# Shaping a nanobody against a DUF3168 protein

The target is a DUF3168 domain-containing protein from Microbacterium, or possibly one domain of it. The binding site combines two helical stretches with their adjoining loops and carries many acidic side chains.

Target sequence: MSSSVRAQVAAMLAPFVSDEWTVKPHTVKQVDTLARPTLFIEHTGIDPLEVSPFGHVQSTVVVTVLSHLTDYSKAEDALDVPVLELITDLDTDDRLEFRNARKTSVHDTYLGWAIELTVITAKETGDA

Starting nanobody: QVQLQESGGGLVQPGGSLRLSCAASGFTFSNKPMRWYRQAPGEEREFVAFIGRLGLSTNYADSVKGRFTISRDNGKNTLYLQMNSLKPEDTAVYFCVAVDLRGDYSWGQGTQVTVSS

In silico complex, binder last:
């Protein structure tokens, strides 16, 4: 059985993310107090793959990176460079395609970036 | 095969400084974020510092923030840790760490740092 797309993306991110950052491979629904920079991973789309290989789909995933700092100037200083570096790191993985990144905020409290990725993943084959 | 060789450890008085180096080979150093970990006697290995592959982002354990600085020289395939204002609790074996795309850790042999008056 294959892991979820969110879990697969979390594993792909792990080499590039500080061990002190929190990774939550779950949809951002409610954000309580953050103690550390935090990444959320949402699987937002599945599309047919126009070109080989067979048995694969194109998934859209949004990685939302939030600073735990509530002062916006400090949050920008803490995140803008690491996020840009992360985006360039992701381009080294052929399974991932960077689409865009947009500045975002959650509950008017936490500033961050929503990074949209396209991921090619295998369809689950079950009993094979 | 990933090879990591730490150096620069030694005995130092409290308040002193040391600079650790880690020579890397067997992989494309400039394509990997790098980390320092440490292990005190009888303790588990603990995170010390992280640096992104371009050296643009860094992160530190709270216990070392403001005293330690991680850096890298991609031209020399070398990772550094500048340790200032050393305390007895910094006594440990320090390890250079690389993490592959599957999340597997590769460790150096370590270098001993001893802070004692």
């Amino acid at each position: 059985m294959s892991s979820s797309v969110r879990a697969q993306v979390a594993a792909m991110l792990a080499p590039f993310v500080s061990d002190e950052w929190t990774v939550k491979p779950h949809t951002v629904k409610q954000v309580d107090t953050l103690a550390r920079p935090t990444l959320f991973i949402e699987h937002t789309g599945i599309d047919p793959l126009e070109v080989s290989p067979f048995g694969h789909v194109q998934s859209t995933v949004v990685v939302t990176v939030l600073s735990h700092l509530t002062d916006y100037s400090k949050a920008e200083d803490a995140l803008d460079v690491p996020v840009l570096e992360l985006i360039t790191d992701l381009d080294t993985d052929d399974r991932l395609e960077f689409r865009n990144a947009r500045k975002t905020s959650v509950h008017d409290t936490y500033l961050g970036w929503a990074i949209e990725l396209t991921v090619i993943t295998a369809k689950e084959t079950g009993d094979a | 095969q990933v090879q990591l060789q730490e150096s620069g450890g030694g005995l130092v008085q409290p308040g002193g400084s040391l600079r650790l180096s880690c020579a890397a080979s067997g992989f494309t150093f400039s394509n990997k974020p790098m980390r320092w970990y440490r292990q005190a006697p009888g303790e588990e290995r603990e995170f010390v510092a992280f640096i992104g592959r371009l050296g643009l982002s860094t992160n530190y354990a709270d216990s070392v923030k403001g005293r330690f600085t991680i850096s890298r020289d991609n031209g020399k395939n070398t990772l550094y840790l500048q340790m200032n204002s050393l305390k007895p609790e910094d006594t440990a074996v320090y390890f250079c760490v690389a993490v592959d795309l599957r999340g597997d850790y590769s460790w150096g042999q370590g270098t001993q740092v001893t802070v004692s008056s």

Numbering runs sequentially along each chain, without an antibody scheme. On the target, the site spans Ala14 to Trp21 and parts of Val81 to Arg95. All structures and binding effects here are computed rather than measured, and may be mistaken. Each variant is compared with the baseline, the best design so far.

## The three binding loops

What happens with Phe50Asn + Arg53Asn + Asp100Trp? The result is a predicted loss, with no reliable pose. In the nanobody's CDR2, Phe50 covers target Phe16, Val17 and Ser18, while Arg53 hydrogen-bonds to Glu85 and Thr88 and pairs with Asp89. Small, neutral asparagines probably replace neither role. CDR3's Asp100 only grazes target Pro15, but the added tryptophan may also contribute.

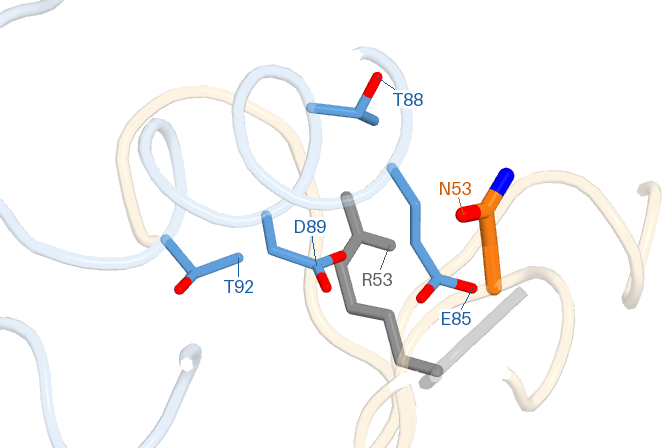
Arg53Asn beside target Glu85, Thr88, Asp89 and Thr92, with the old side chain gray, the new one orange and target residues blue. Each close-up shows one of several predicted models, with close polar atoms joined by dashes; some don't hold up in repeat predictions, and the text doesn't count them.

How about Pro33Arg + Arg53Asp? Predicted affinity falls, and the placement is again uncertain. Pro33 in CDR1 rests on target Pro15 and Phe16, a nonpolar patch that may not suit arginine. Aspartate at 53 would face target Asp89, plausibly turning attraction into repulsion.

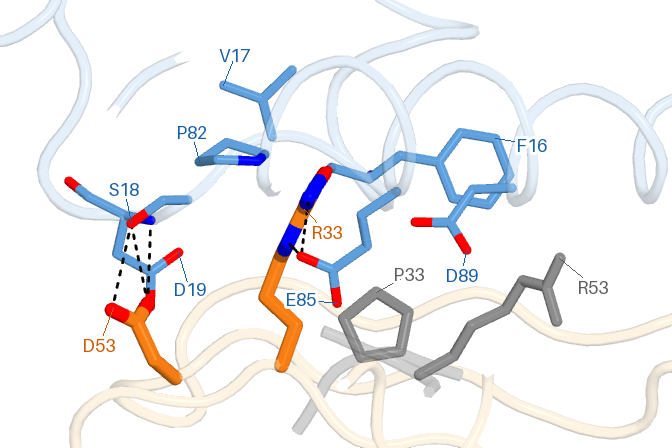
Pro33Arg + Arg53Asp with target Phe16, Asp19, Glu85 and Asp89.

Does Gly103Asn, in CDR3, make a difference? It is predicted to bind better and becomes the baseline. The glycine has no steady contact, and asparagine only brushes target Ala14 and Pro15. Nearby, the binder's Leu101 gains a backbone hydrogen bond to target Arg95, while Arg53 loses its own to Glu85. Replacing a flexible glycine may help settle the loop.

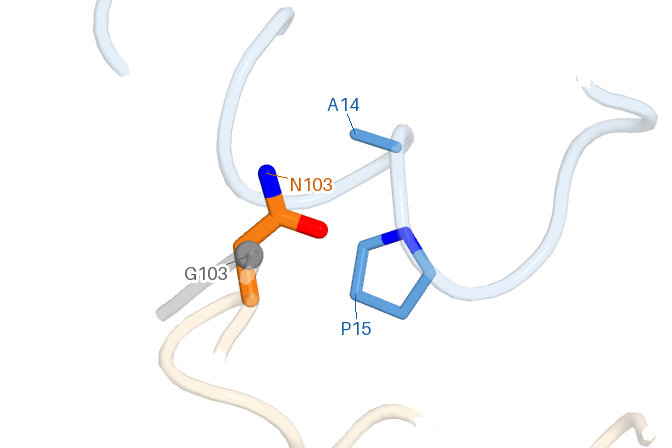
Gly103Asn next to target Ala14 and Pro15.

Where does Leu54Gly + Ser57Arg + Leu101Glu take us? To a large predicted loss, without a dependable pose. Binder residues Leu54 and Ser57 both hydrogen-bond to target Glu85, and Leu101 lies against Phe16 and Asp93. Glycine could loosen CDR2, arginine could crowd it, and glutamate could repel Asp93. These effects cannot be separated here.

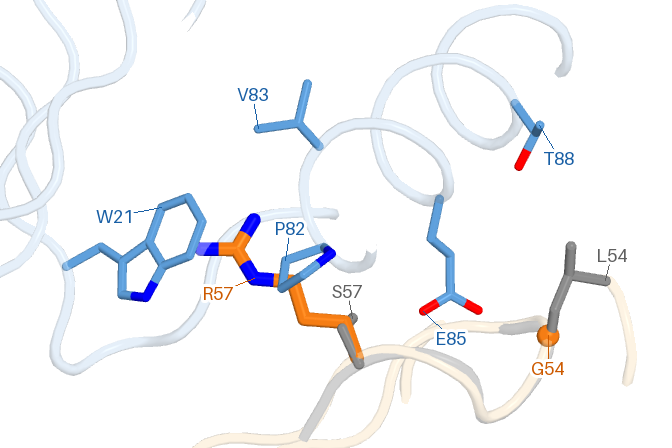
Leu54Gly + Ser57Arg, laid onto the baseline pose, with target Trp21, Pro82, Glu85 and Thr88.

And Leu101Lys by itself? Predicted affinity holds about level, so the baseline stays. Leucine's packing on target Phe16 and Asp93 and its backbone bond to Arg95 give way to a hydrogen bond with the Thr92 backbone. Binder Arg53 also stops packing on Thr92. The trade appears roughly even.

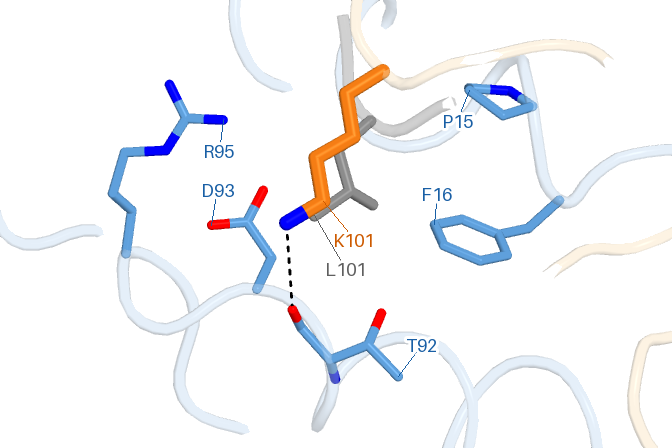
Leu101Lys among target Phe16, Thr92, Asp93 and Arg95.

## CDR2 and the helix around Glu85

What should we expect from Ser57Leu + Asn59Tyr + Asp100Phe? The variant is predicted to bind much worse and finds no convincing placement. Binder Ser57 touches target Pro82 and bonds to Glu85, and Asn59 bonds to Ser18. Leucine has no polar side-chain group, and tyrosine may be too long for asparagine's role. The effect of phenylalanine at the peripheral position 100 is unclear.

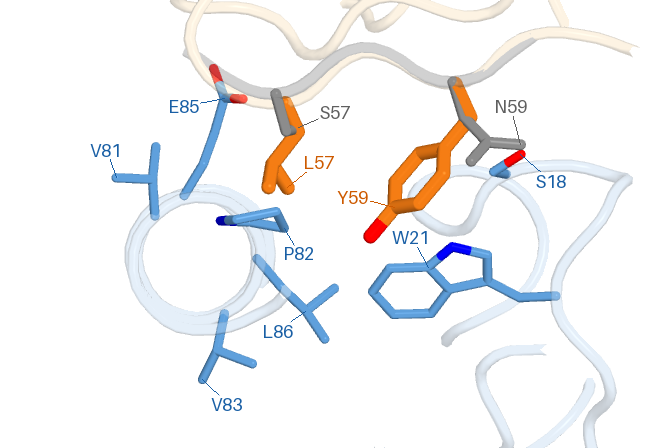
Ser57Leu + Asn59Tyr, overlaid on the baseline pose, with target Ser18, Trp21, Pro82 and Glu85.

How do the chemically milder changes Arg53Lys + Ser57Asn + Asn59Asp fare? Predicted affinity falls sharply, leaving no trustworthy pose. Lysine keeps the charge but may not reproduce arginine's bonds to target Thr88 and Asp89. Asparagine may fit differently from serine at Glu85, and the binder's new Asp59 brings negative charge toward Ser18, beside acidic Asp19 and Glu20.

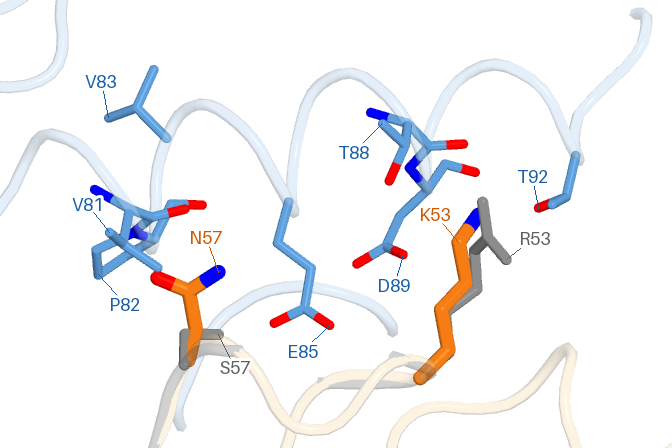
Arg53Lys + Ser57Asn, superimposed on the baseline pose, with target Pro82, Glu85, Thr88 and Asp89.

What about Arg53Leu + Ser57Tyr + Leu101Lys? This brings a large predicted gain, and all three changes enter the baseline. Where serine reached only target Pro82 and Glu85, Tyr57 also lies against Val17, Ser18 and Trp21. It hydrogen-bonds to the Ser18 backbone and keeps its own backbone bond to Glu85, so it spans both halves of the site.

Leu53 gives up the salt bridge to Asp89 and the bonds to Thr88, but still packs on Asp89 and bonds through its backbone to Glu85 and Asp89. Lys101 retains the backbone bond to Arg95. Since lysine alone made little difference, the CDR2 pair is the likelier source of the gain, though neither member is isolated.

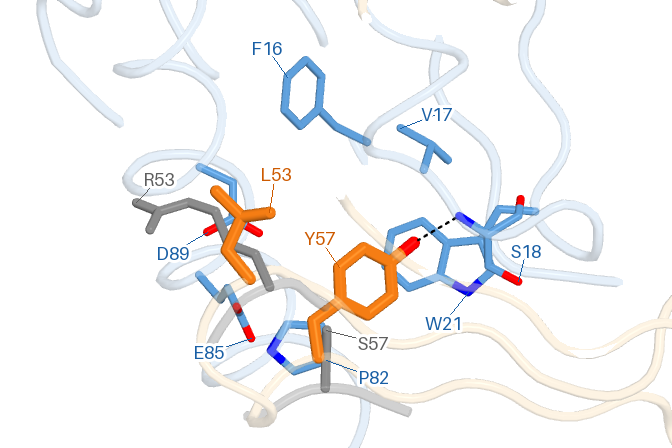
Arg53Leu + Ser57Tyr with target Val17, Ser18, Trp21, Pro82, Glu85 and Asp89.

Now what does Leu53Arg + Leu56Arg do? Predicted affinity drops steeply, and the pose becomes uncertain. Both leucines bond to target Glu85 through their backbones, and they pack on Asp89 and Glu85 respectively. Arginine fitted at 53 earlier, so the trouble may lie at 56 or in the combination. Evidently an acidic surface does not guarantee a predicted reward for positive charge.

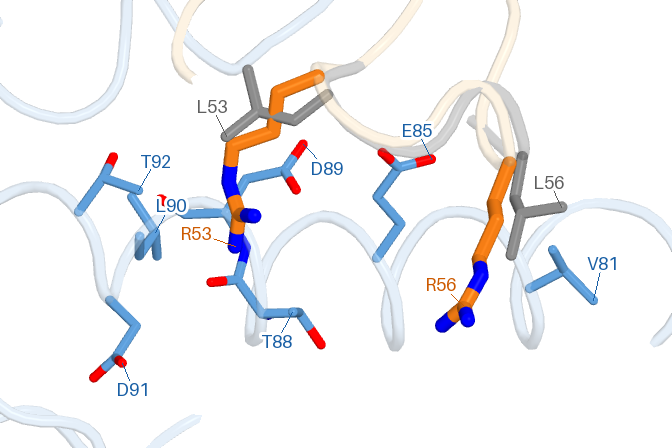
Leu53Arg + Leu56Arg, placed on the baseline pose, near target Val81, Glu85, Thr88 and Asp89.

## The edge near Arg95

What follows from Lys32Tyr + Arg102Tyr? A predicted gain, and both changes are carried forward. Position 32 in CDR1 has no steady contact before or after. In CDR3, Arg102 had none either, but Tyr102 packs on target Arg95, and neighboring Lys101 now touches Asp93 and forms a salt bridge with Asp94. An aromatic ring plausibly suits Arg95 better than another positive charge, although Tyr32 may help indirectly.

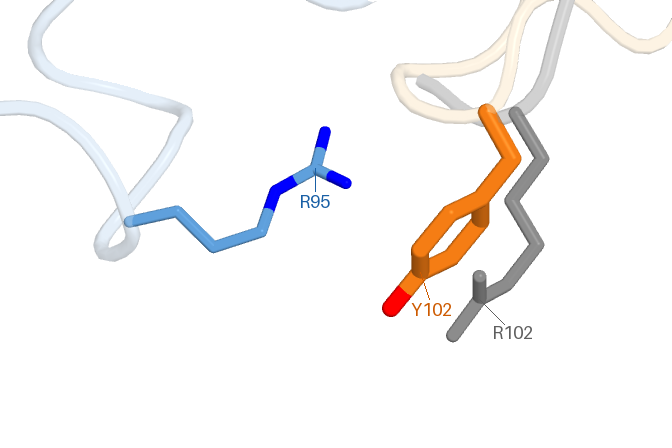
Arg102Tyr beside target Arg95.

## The center of the site

How does the design respond to Leu53Tyr + Tyr57Gln + Lys101Met? It is predicted to bind far worse, with no credible pose. Glutamine lacks the ring that spans target Val17, Trp21 and Pro82, and methionine cannot pair with Asp94. Tyrosine at 53 may also be too bulky against Asp89.

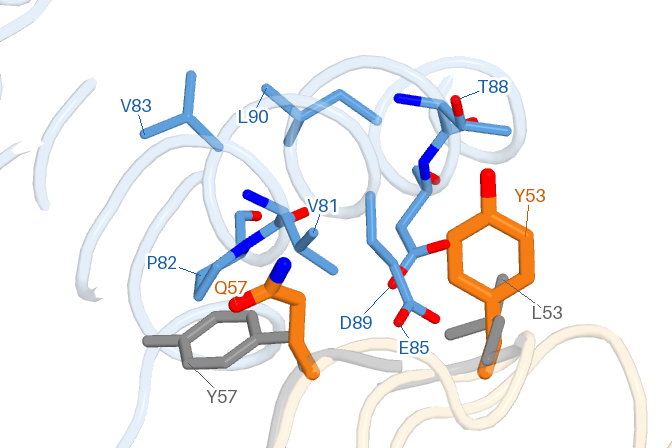
Leu53Tyr + Tyr57Gln, laid onto the baseline pose, with target Pro82, Glu85, Thr88 and Asp89.

And to Leu56Pro + Tyr57Arg? The predicted loss is large, and the nanobody cannot be placed reliably. Proline lacks the backbone NH that Leu56 presumably offers target Glu85. Arginine, meanwhile, is probably a poor substitute for tyrosine's ring against Trp21 and Pro82.

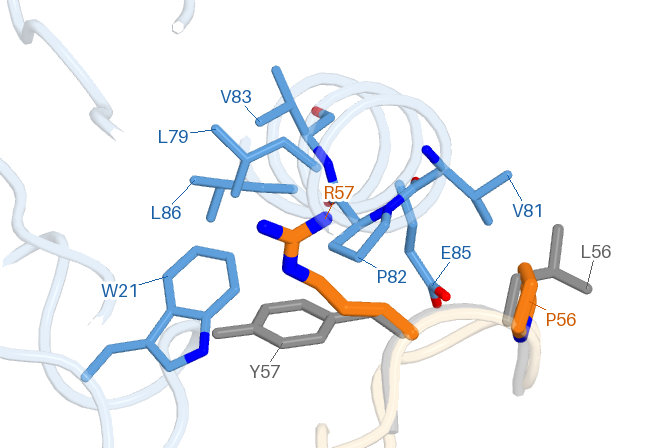
Leu56Pro + Tyr57Arg, overlaid on the baseline pose, with target Trp21, Val81, Pro82 and Glu85.

What does the single CDR2 change Gly52Gln bring? Predicted affinity falls a long way. Glycine makes only glancing contact with target Glu85 and Asp89, whereas glutamine packs on Glu85 and bonds to the Phe16 backbone. Yet binder Leu54 loses Thr88, and Tyr57, despite a new bond to Trp21, loses Val17 and its bond to Ser18. The added side chain seems to push its neighbors out of position.

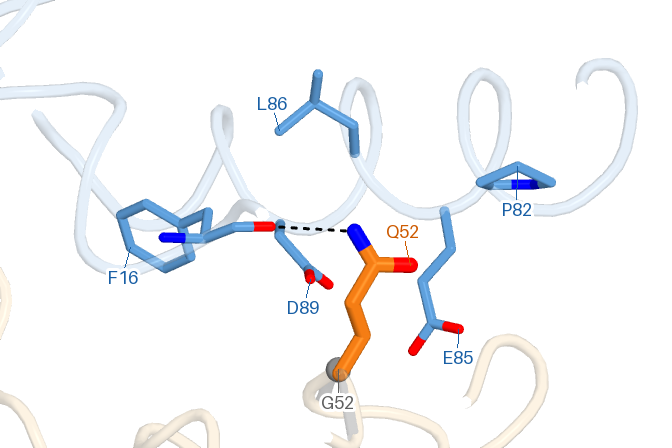
Gly52Gln among target Phe16, Pro82, Glu85 and Asp89.

What of Arg35His, in CDR1? This variant is predicted to bind much worse and has no dependable pose. Arg35 hydrogen-bonds to the backbones of target Ala14, Pro15 and Val17 and forms a salt bridge with Asp19. Histidine, shorter and mostly neutral, probably cannot sustain that network.

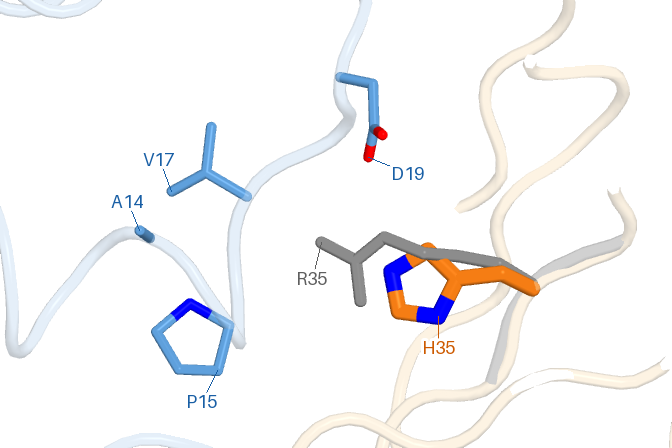
Arg35His, superimposed on the baseline pose, with target Ala14, Pro15, Val17 and Asp19.

How does Leu53Met + Gly55Pro compare? It gives a predicted loss, and the baseline stands. Methionine keeps leucine's contacts and adds packing on target Phe16 and Thr92, but proline gives up glycine's backbone bond to Glu85. Elsewhere, binder Asn31 and Leu56 gain packing, while Pro33 loses some on Pro15 and Tyr57 loses Val17 and its bond to Ser18. The new packing apparently does not cover these costs.

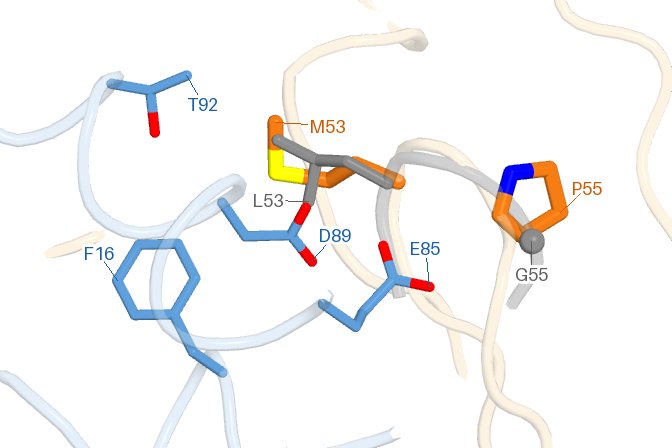
Leu53Met + Gly55Pro with target Phe16, Glu85, Asp89 and Thr92.

## The complex as a whole

The best design carries Lys32Tyr + Arg53Leu + Ser57Tyr + Leu101Lys + Arg102Tyr + Gly103Asn. It is predicted to bind far better than the starting nanobody, with a confidently modelled interface.

Final nanobody: QVQLQESGGGLVQPGGSLRLSCAASGFTFSNYPMRWYRQAPGEEREFVAFIGLLGLYTNYADSVKGRFTISRDNGKNTLYLQMNSLKPEDTAVYFCVAVDKYNDYSWGQGTQVTVSS

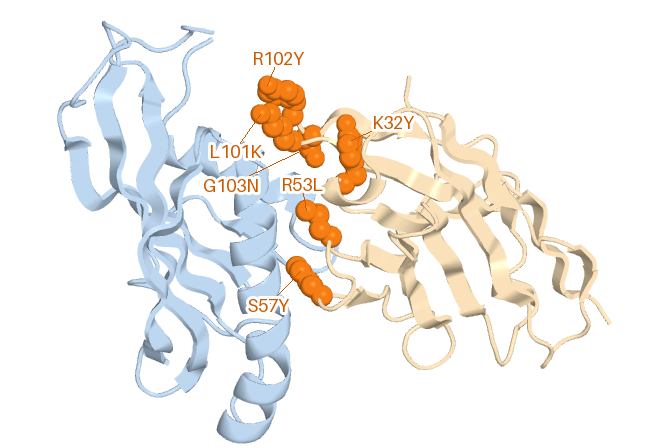
The final complex, with the target pale blue, the binder pale orange and the side chains that differ from the start as orange spheres.

So what does this target want? Around its Ala14 to Glu20 stretch, the predictions favor a long, positive Arg35, supported by framework Tyr37 bonding to Asp19 and Asn59 bonding to Ser18. Pro33, Phe47, Phe50 and Val99 supply the surrounding packing.

At target Glu85, they favor a CDR2 backbone free to hydrogen-bond from positions 53 through 57, with glycines at 52 and 55, leucine at 53 and a tyrosine at 57 that reaches across to Ser18 and Trp21. At the target's Asp93 to Arg95 loop, they favor positive Lys101 together with aromatic Tyr102, with Asn103 resting on Pro15.

The predictions argue against shortening Arg35 or adding bulk at 52. Less directly, since these changes came in groups, they also disfavor proline at 55 or 56, arginine at 56 or 57, and new acidic side chains facing the target's own.